Researcher: The target is bacterial single-stranded DNA-binding protein.

Target sequence: MINQVILVGRLTKSPELKITPGGTSVVNVTVAVNRQFKNQKGEIEADFVQCTLWEKTAENTAQYCQKGSLIGITGRIQTRNYESQEGKRVYVTEVMADSVRFLEPKRDISSQKEAAKV

Starting minibinder: GPSPEEREVYRRVARRLSPEERRHLEELLAFGEEIVRRGFPRAARQMVRIAAELIAAYARALGFSEEEARKFVRAFFELHGERYPALYRLYRQ

Computed backbone of the complex, before any changes:
């Protein structure tokens, strides 16, 4: 029984810390992960992976990350489903993060490059 | 160890890195070591490539040339690699 996910990618928007009714910190993020190949037009597409972070990991991510932050995630796939208002069964696949590492400073590396040689 | 030229490039880049940036580079190597030790060859090779590119990006963001960035990457791995042996061994291949 093996369920392991490893991602390196960029946040699509700034994380927002939420508190569940039970008092647990949670952050939901989407991570853009570039594919290792080009499409028919010669462009690199991304996969957008929904990830859920809990407790201290969630708090740290909300504190240290913003839109565009580069992060490394290890975790597992988890599935869930629910009934929509229209009565349809909706299935969700997401990554439950075990660990997150912040691979860049909160500020964009690109802005440091523009400043460096003047 | 790094060559004299690589060591000089390392010093010029490293002195311009903030403590926060140095910490993030160490986080990157620690993450890389964890991933390589999991023993999945494709992921391990990708992780080495990602680590090298991100280390080089720090030098390029500071305005160093591509050649200087490559020297920084080599020196960085030579000087820090014993702390991250699985990642370092794969980088050398």
């Amino acid at each position: 029984m093996i369920n392991q996910v490893i991602l390196v990618g960029r946040l699509t928007k700034s994380p927002e810390l939420k508190i569940t009714p039970g008092g647990t910190s949670v952050v939901n993020v989407t991570v853009a992960v570039n594919r290792q190949f080009k499409n028919q037009k010669g462009e690199i597409e991304a996969d957008f992976v929904q990830c859920t972070l809990w407790e201290k990991t969630a708090e740290n991510t909300a504190q240290y990350c913003q839109k565009g932050s580069l992060i490394g995630i290890t975790g597992r796939i988890q599935t869930r489903n629910y009934e929509s208002q229209e009565g349809k069964r909706v299935y969700v696949t997401e990554v439950m993060a075990d660990s997150v590492r912040f691979l860049e400073p909160k500020r964009d590396i690109s802005s440091q490059k523009e400043a460096a040689k003047v | 160890g790094p060559s004299p030229e690589e060591r000089e490039v390392y010093r010029r880049v490293a002195r311009r890195l903030s403590p926060e940036e140095r910490r993030h580079l160490e986080e990157l190597l620690a993450f890389g070591e964890e991933i390589v030790r999991r023993g999945f060859p494709r992921a391990a090779r990708q992780m080495v490539r990602i680590a090298a590119e991100l280390i080089a990006a720090y030098a390029r963001a500071l305005g160093f040339s591509e050649e200087e960035a490559r020297k920084f990457v080599r020196a960085f791995f030579e000087l820090h690699g014993e702390r991250y042996p699985a990642l370092y061994r794969l980088y050398r291949q």

Modeller: All structures and binding changes here are computed by a model that judges predicted interfaces; none is measured.

Researcher: Would Glu27→Asp/Phe31→Leu/Gly63→Asp make the binder better?

Modeller: Probably not; it looks worse. In binder helix 2, Glu27 forms a salt bridge with target Arg101, and Phe31 covers the target's strand residues Ile6, Val8, Gly72, Thr74 and Arg101. Loop residue Gly63 has no steady contact. Smaller side chains at 27 and 31 may not reach as well, though the candidate's placement is uncertain.

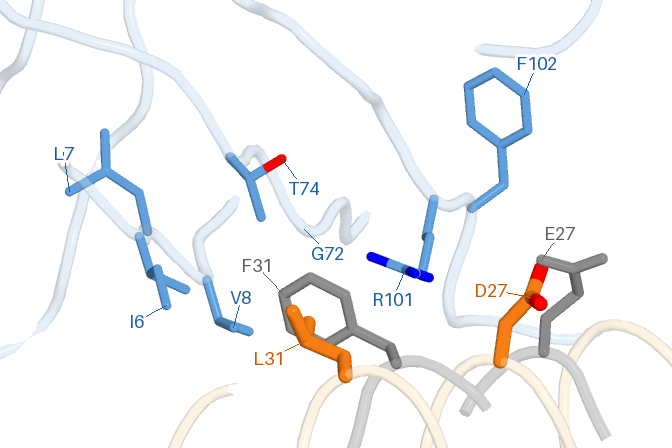
Phe31→Leu and Glu27→Asp, with old side chains gray, new ones orange, and target residues including Ile6, Val8 and Arg101 blue. In every panel, a dashed line is a polar contact in that particular model; the text follows the consensus of the predictions, so the two can differ.

Researcher: Is Ala30→Leu/Gln46→Arg/Ile50→Met harmful or helpful to the complex?

Modeller: Harmful, by prediction. Binder Ala30 grazes target Arg101, while in helix 3, Gln46 hydrogen-bonds to target Gln36 and Ile50 rests on target Val8. Longer replacements might disturb that fit, but their contacts cannot be reliably modelled.

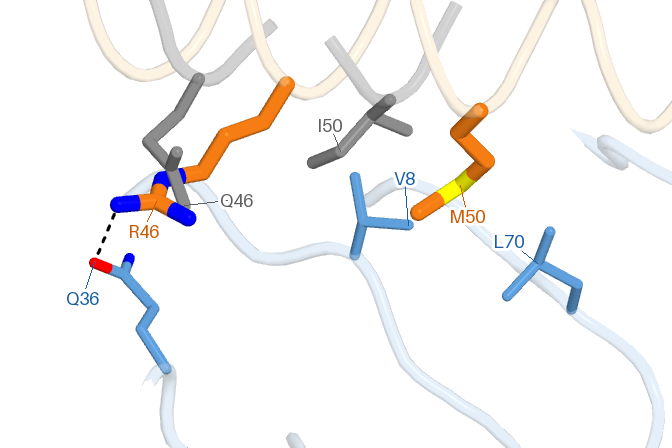
Ile50→Met and Gln46→Arg with target Val8, Gln36 and Leu70.

Researcher: Does Ala30→Leu/Ile50→Phe retain, exceed or fall short of the incumbent's binding?

Modeller: It is predicted to retain it. Leu30 now lies against target Arg101, and Phe50 trades target Val8 for Leu70 and Val118. The binder shifts: its Glu21 gains a salt bridge to target Arg107, and its His24 moves a hydrogen bond from the backbone of target Phe102 to that of Leu103. With no net advantage, the starting design remains the incumbent.

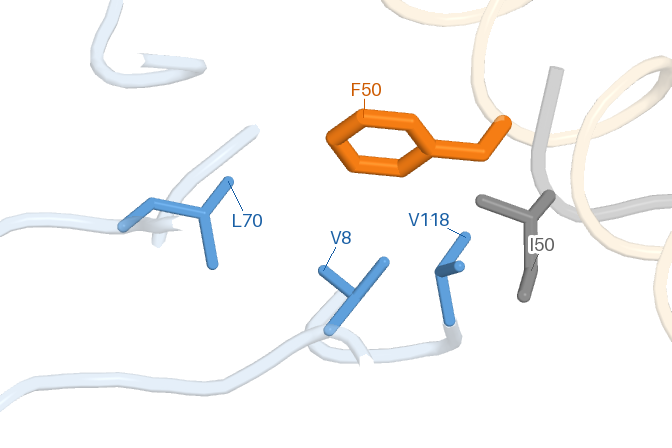
Ile50→Phe with target Val8, Leu70 and Val118.

Researcher: Would Ala30→Ser/Ile35→Phe/Arg38→Leu improve the binder?

Modeller: Probably not; it looks far worse. The incumbent's Ile35 sits against target Ile6 and its Arg38 against target Thr74, while Ala30 is peripheral. A bulky ring and the loss of a long, charged side chain may suit these strands poorly, but no dependable arrangement emerges to show it.

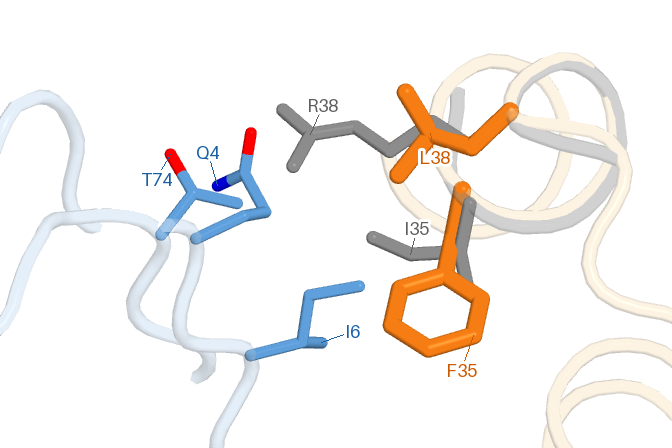
Arg38→Leu and Ile35→Phe, overlaid on the incumbent's pose, with target Gln4, Ile6 and Thr74.

Researcher: Does Leu28→Arg/Arg38→Ile/Ile50→Leu harm or help?

Modeller: It is expected to do great harm. Binder Leu28 makes a hydrophobic contact with target Leu103, where a charge could be costly to bury. The side chains meeting target Thr74 and Val8 change too, and the new geometry is doubtful, so the blame stays unassigned.

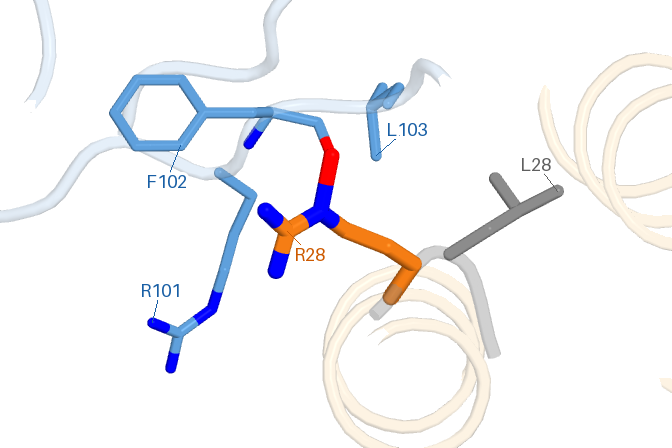
Leu28→Arg with target Arg101, Phe102 and Leu103.

Researcher: How does Ile35→Tyr/Arg38→Trp/Gln46→Arg compare with the incumbent?

Modeller: Its predicted binding falls far short. Large aromatics replace the binder residues touching target Ile6 and Thr74, and arginine replaces the hydrogen-bond partner of target Gln36. Crowding against the strands is plausible, though the candidate cannot be positioned with confidence.

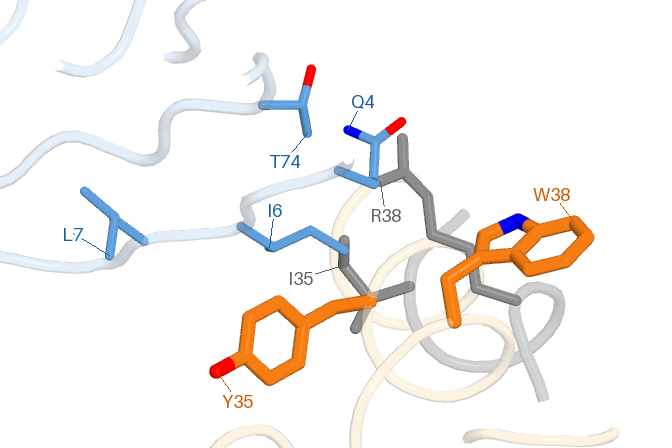
Arg38→Trp and Ile35→Tyr with target Gln4, Ile6 and Thr74.

Researcher: Would Arg23→Glu/Arg42→Gln make the binder better?

Modeller: Probably, yes. Neither position, in helices 2 and 3 respectively, touches the target steadily before or after. Elsewhere, binder Glu21 gains contact with target Lys106 and a salt bridge to target Arg107, which also hydrogen-bonds to the backbone of binder Arg16. Binder His24 loses its bond to target Phe102. Reducing positive charge may ease the approach to this basic target loop, although that is inference. Both mutations carry forward in the new incumbent.

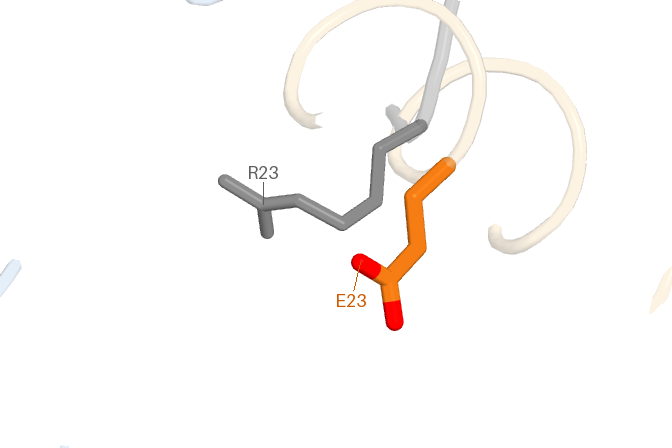
Arg23→Glu, with no target residue near enough to draw.

Researcher: Is Glu34→Arg/Arg38→Lys harmful or helpful?

Modeller: Very harmful, in the model. The incumbent's Glu34 forms a salt bridge with target Arg101 and hydrogen-bonds to target Ser99; its Arg38 does likewise with target Asp98 and Thr74. Arginine at 34 would bring like charges together, and lysine lacks arginine's broad hydrogen-bonding group. Either could matter, and the resulting complex is poorly defined.

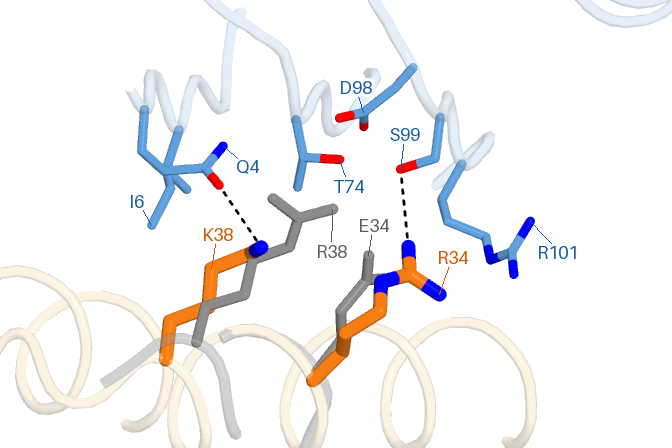
Arg38→Lys and Glu34→Arg with target Thr74, Asp98, Ser99 and Arg101.

Researcher: Does Leu17→Asp/Arg38→Gln/Tyr58→Met match, beat or trail the incumbent?

Modeller: It trails far behind in predicted binding. Binder Tyr58 lies along target Pro105 and Arg107 and hydrogen-bonds to the backbone of target Lys106, while loop residue Leu17 only brushes target Arg107. Methionine lacks the ring and hydroxyl, and Gln38 cannot form a salt bridge with target Asp98. These are likely costs, though the new contacts are unknown.

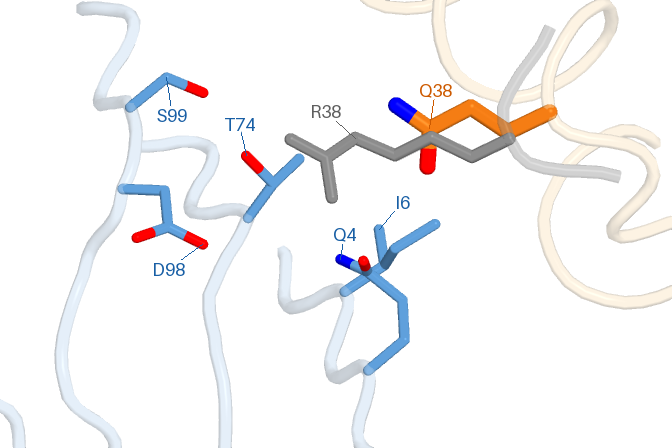
Arg38→Gln with target Thr74, Asp98 and Ser99.

Researcher: Would His24→Phe/Phe40→Gln/Tyr84→Phe be an improvement?

Modeller: Probably not; it looks worse. Phe24 still lies along target residues Leu103 to Lys106 but cannot make histidine's hydrogen bond to the Leu103 backbone. In the binder's loops, Gln40 keeps target Ile6 but loses Gln4, and position 84 has no steady contact. Binder Leu28 and Phe31 also lose target Leu103 and Val8 respectively, so both polar and hydrophobic losses may contribute.

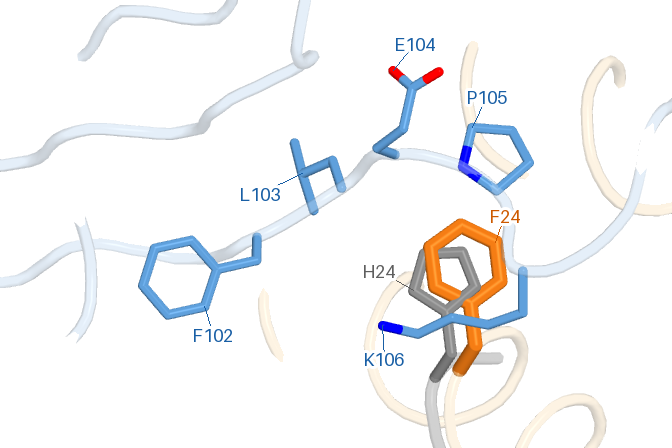
His24→Phe with target residues Phe102 to Lys106.

Researcher: Is Arg16→Lys/His24→Phe/Leu62→Phe harmful or helpful?

Modeller: Harmful, as computed. Lys16, in helix 1, loses the backbone hydrogen bond to target Arg107, while Phe62 touches that arginine as leucine does. Phe24 again gives up its hydrogen bond, and the same Leu28 and Phe31 contacts disappear, although binder Met47 reaches target Leu103. The repetition casts suspicion on Phe24 without isolating it.

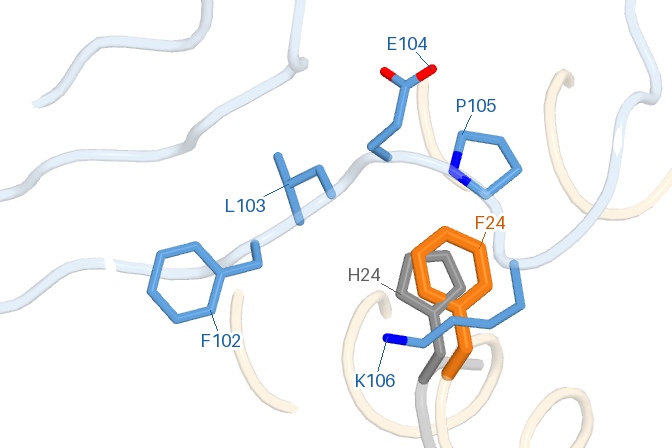
His24→Phe beside target Leu103, Glu104, Pro105 and Lys106.

Researcher: Does His24→Asn/Ala30→Glu retain, exceed or fall short of the incumbent's binding?

Modeller: It is predicted to fall far short. Asn24 hydrogen-bonds to the backbone of target Glu104 but loses the ring's packing along the loop. Glu30 gains a salt bridge to target Arg101, while binder Glu34 and Arg38 lose hydrogen bonds to target Ser99 and Thr74. The new polar contacts apparently fail to make up for what goes.

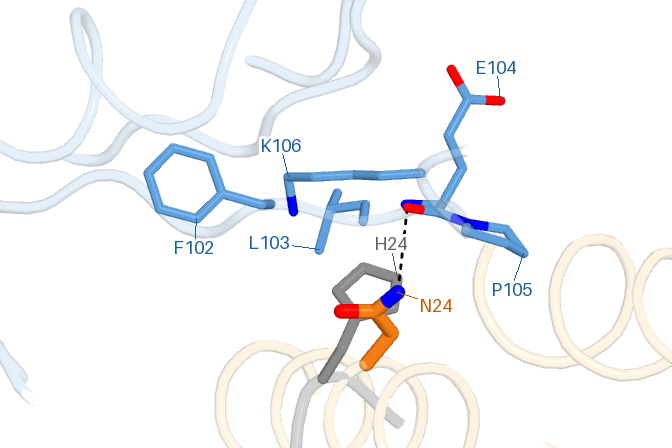
His24→Asn with target Leu103, Glu104 and Pro105.

Researcher: Would Glu21→Gln/Ile50→Phe make the binder better?

Modeller: Probably not; it looks much worse. Neutral Gln21 loses the salt bridge to target Arg107 and merely skims target Pro105, and binder Arg16 and His24 also lose contacts with that loop. Phe50 settles against target Val8 and Leu70. Since Phe50 is tolerated alongside Leu30, the lost charge is the likelier cause, though the backgrounds differ.

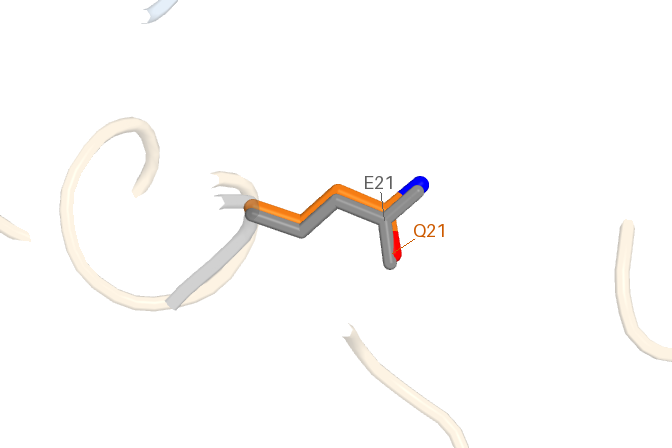
Glu21→Gln, with the old binder overlaid on the new pose and no target residue near enough to draw.

Researcher: Does Leu28→Val/Ala30→Tyr/Ile35→Trp harm or help the complex?

Modeller: The prediction is harm. Val28 keeps target Leu103, Tyr30 finds no steady partner, and Trp35 reaches target Val8 as well as Ile6. The binder shifts, however, separating its Arg16 from target Arg107 and its Glu21 from target Lys106. Accommodating more bulk at the strands may compromise the fit at the loop.

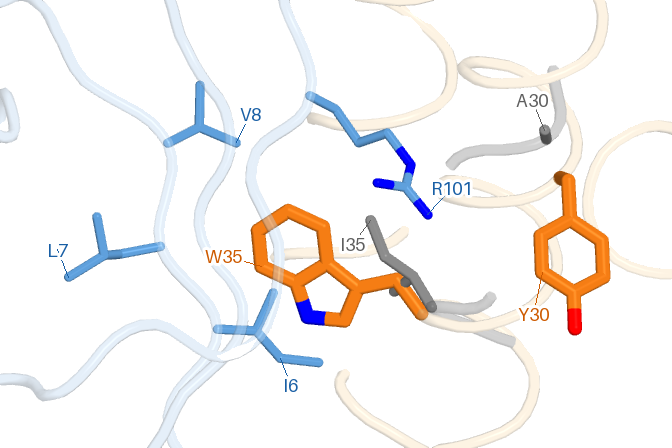
Ile35→Trp and Ala30→Tyr with target Ile6, Val8 and Arg101.

Researcher: Where does Ile35→Thr/Phe40→Val stand against the incumbent?

Modeller: Far short in modelled binding. Binder Ile35 and Phe40 both press against target Ile6, with Phe40 also covering target Gln4, whereas the smaller replacements scarcely reach Ile6. Binder Arg38 gains contact with target Gln4 but loses its salt bridge to target Asp98. This patch seems to need substantial hydrophobic cover.

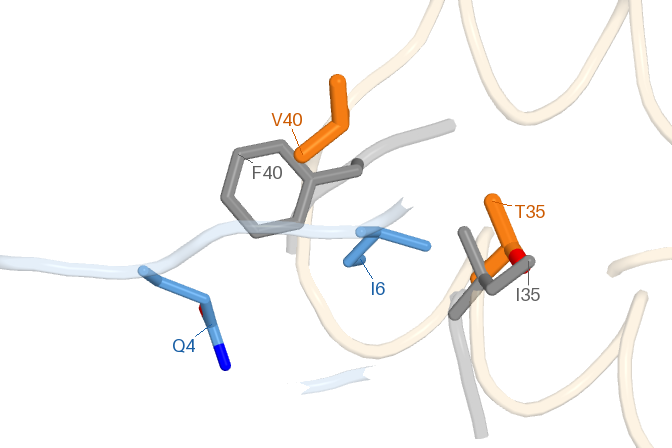
Phe40→Val and Ile35→Thr with target Gln4 and Ile6.

Researcher: Would Ala14→Ile/Leu54→Asn/Leu87→Met improve the binder?

Modeller: Probably, yes, and by a lot. In helix 3, Leu54 only grazes target Leu70, Leu103, Pro105 and Ile109. Asn54 hydrogen-bonds to the backbone of target Leu103 and fits against target Glu104 and Pro105; a short amide plausibly suits exposed backbone better than a loosely seated leucine. Binder His24 switches its bond to target Phe102, binder Glu20 gains a salt bridge to target Lys106, and binder Met47 meets target Leu103.

Positions 14 and 87, in helices 1 and 5, make no steady target contact but could contribute indirectly. All three mutations join the incumbent.

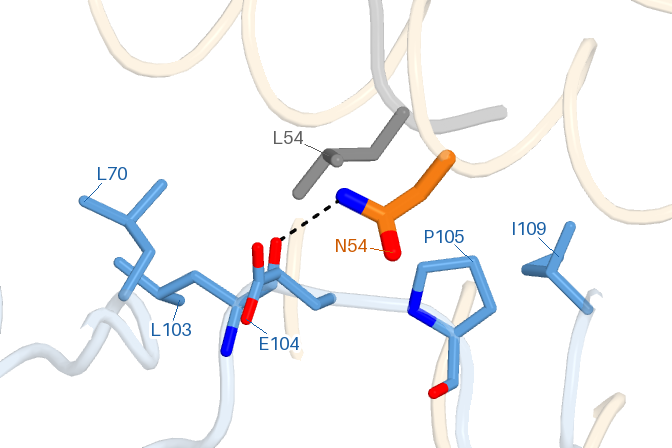
Leu54→Asn with target Leu70, Leu103, Glu104 and Pro105.

Researcher: Is His24→Glu/Phe31→Leu harmful or helpful?

Modeller: Severely harmful, by prediction. A charged glutamate cannot donate a hydrogen bond as histidine can, which may cost the link to the backbone of target Phe102. Leucine offers less surface than Phe31 spreads across target Ile6, Gly72, Thr74 and Arg101. Without a trustworthy placement, both explanations remain tentative.

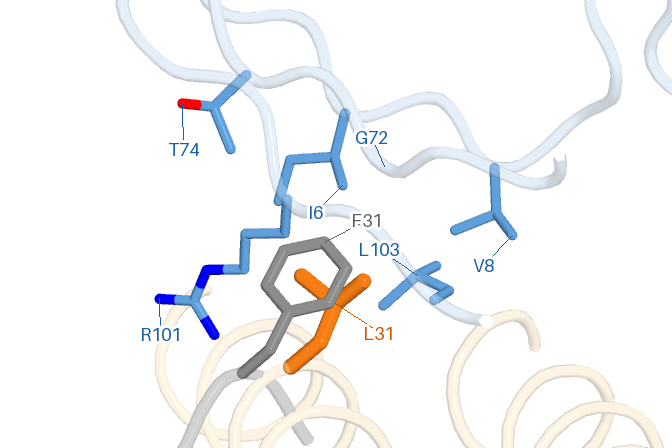
Phe31→Leu with target Ile6, Gly72, Thr74 and Arg101.

Researcher: Does His24→Ile/Ile35→Trp/Met47→Ile match, beat or trail the incumbent?

Modeller: It is expected to trail badly. Ile24 has no side-chain hydrogen bond to offer target Phe102, Trp35 adds bulk beside target Ile6, and branched Ile47 replaces a flexible partner of target Leu103. The modelled complex is too uncertain to separate these effects.

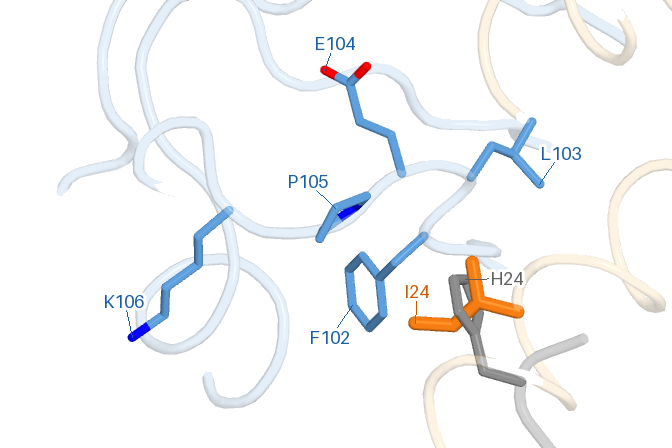
His24→Ile with target Phe102, Pro105 and Lys106.

Researcher: Would His24→Tyr/Leu25→Tyr make the binder better?

Modeller: Probably not; it looks far worse. Tyr24 touches target Phe102, Glu104 and Pro105 without the backbone hydrogen bond, and position 25 still has no steady contact. The binder shifts, its Glu27 gaining a salt bridge to target Arg101 while its Glu20 and Glu21 lose theirs to target Lys106 and Arg107. A loosened hold on the loop may explain the result.

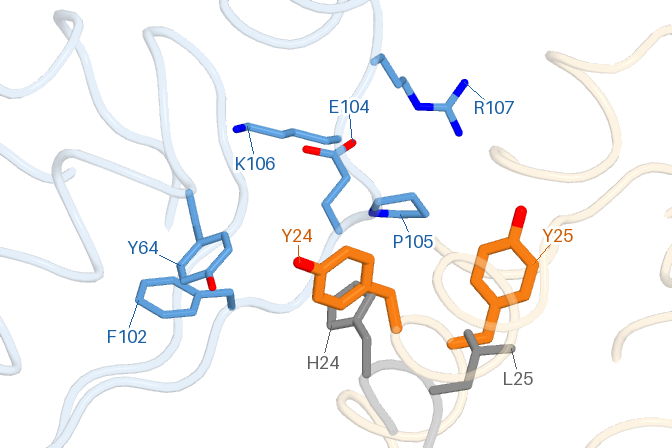
His24→Tyr and Leu25→Tyr with target Phe102, Pro105, Lys106 and Arg107.

Researcher: Which design is best overall?

Modeller: The incumbent carrying Ala14→Ile/Arg23→Glu/Arg42→Gln/Leu54→Asn/Leu87→Met. It is predicted to bind far better than the start, and its interface is modelled with confidence.

Final sequence: GPSPEEREVYRRVIRRLSPEEREHLEELLAFGEEIVRRGFPQAARQMVRIAAENIAAYARALGFSEEEARKFVRAFFELHGERYPAMYRLYRQ

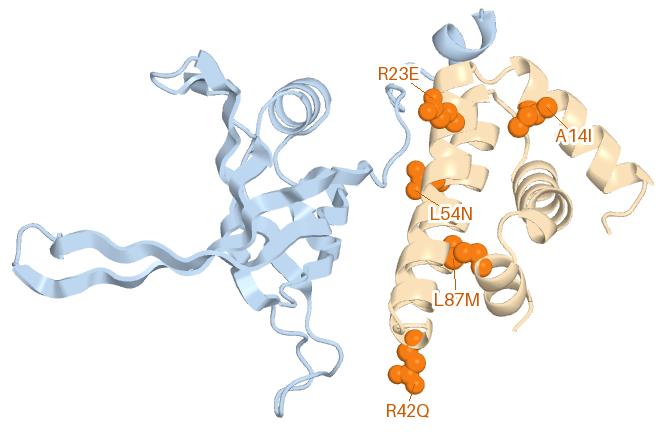
The whole final complex, with the target pale blue, the binder pale orange and side chains that differ from the start as orange spheres.

Researcher: What does this target want from a binder?

Modeller: Along target Phe102 to Arg107, the predictions favor side chains that both fit closely and hydrogen-bond to backbone: binder His24, Asn54 and Tyr58. They also favor acidic partners for the target's basic residues, with binder Glu20, Glu21 and Glu34 facing Lys106, Arg107 and Arg101, and less positive charge nearby.

Hydrophobic cover completes the interface. Binder Leu28, Met47 and Ile50 gather around target Leu103, aromatic Phe31 lies across the strands, and medium-sized Ile35 meets target Ile6 beside the binder's long Arg38.

Because mutations come in groups, the warnings are provisional. The predictions favor avoiding replacements of binder His24 or Arg38, smaller side chains at 31 or 40, an aromatic or small polar residue at 35, a charge at 28, and loss of the acids at 21 or 34.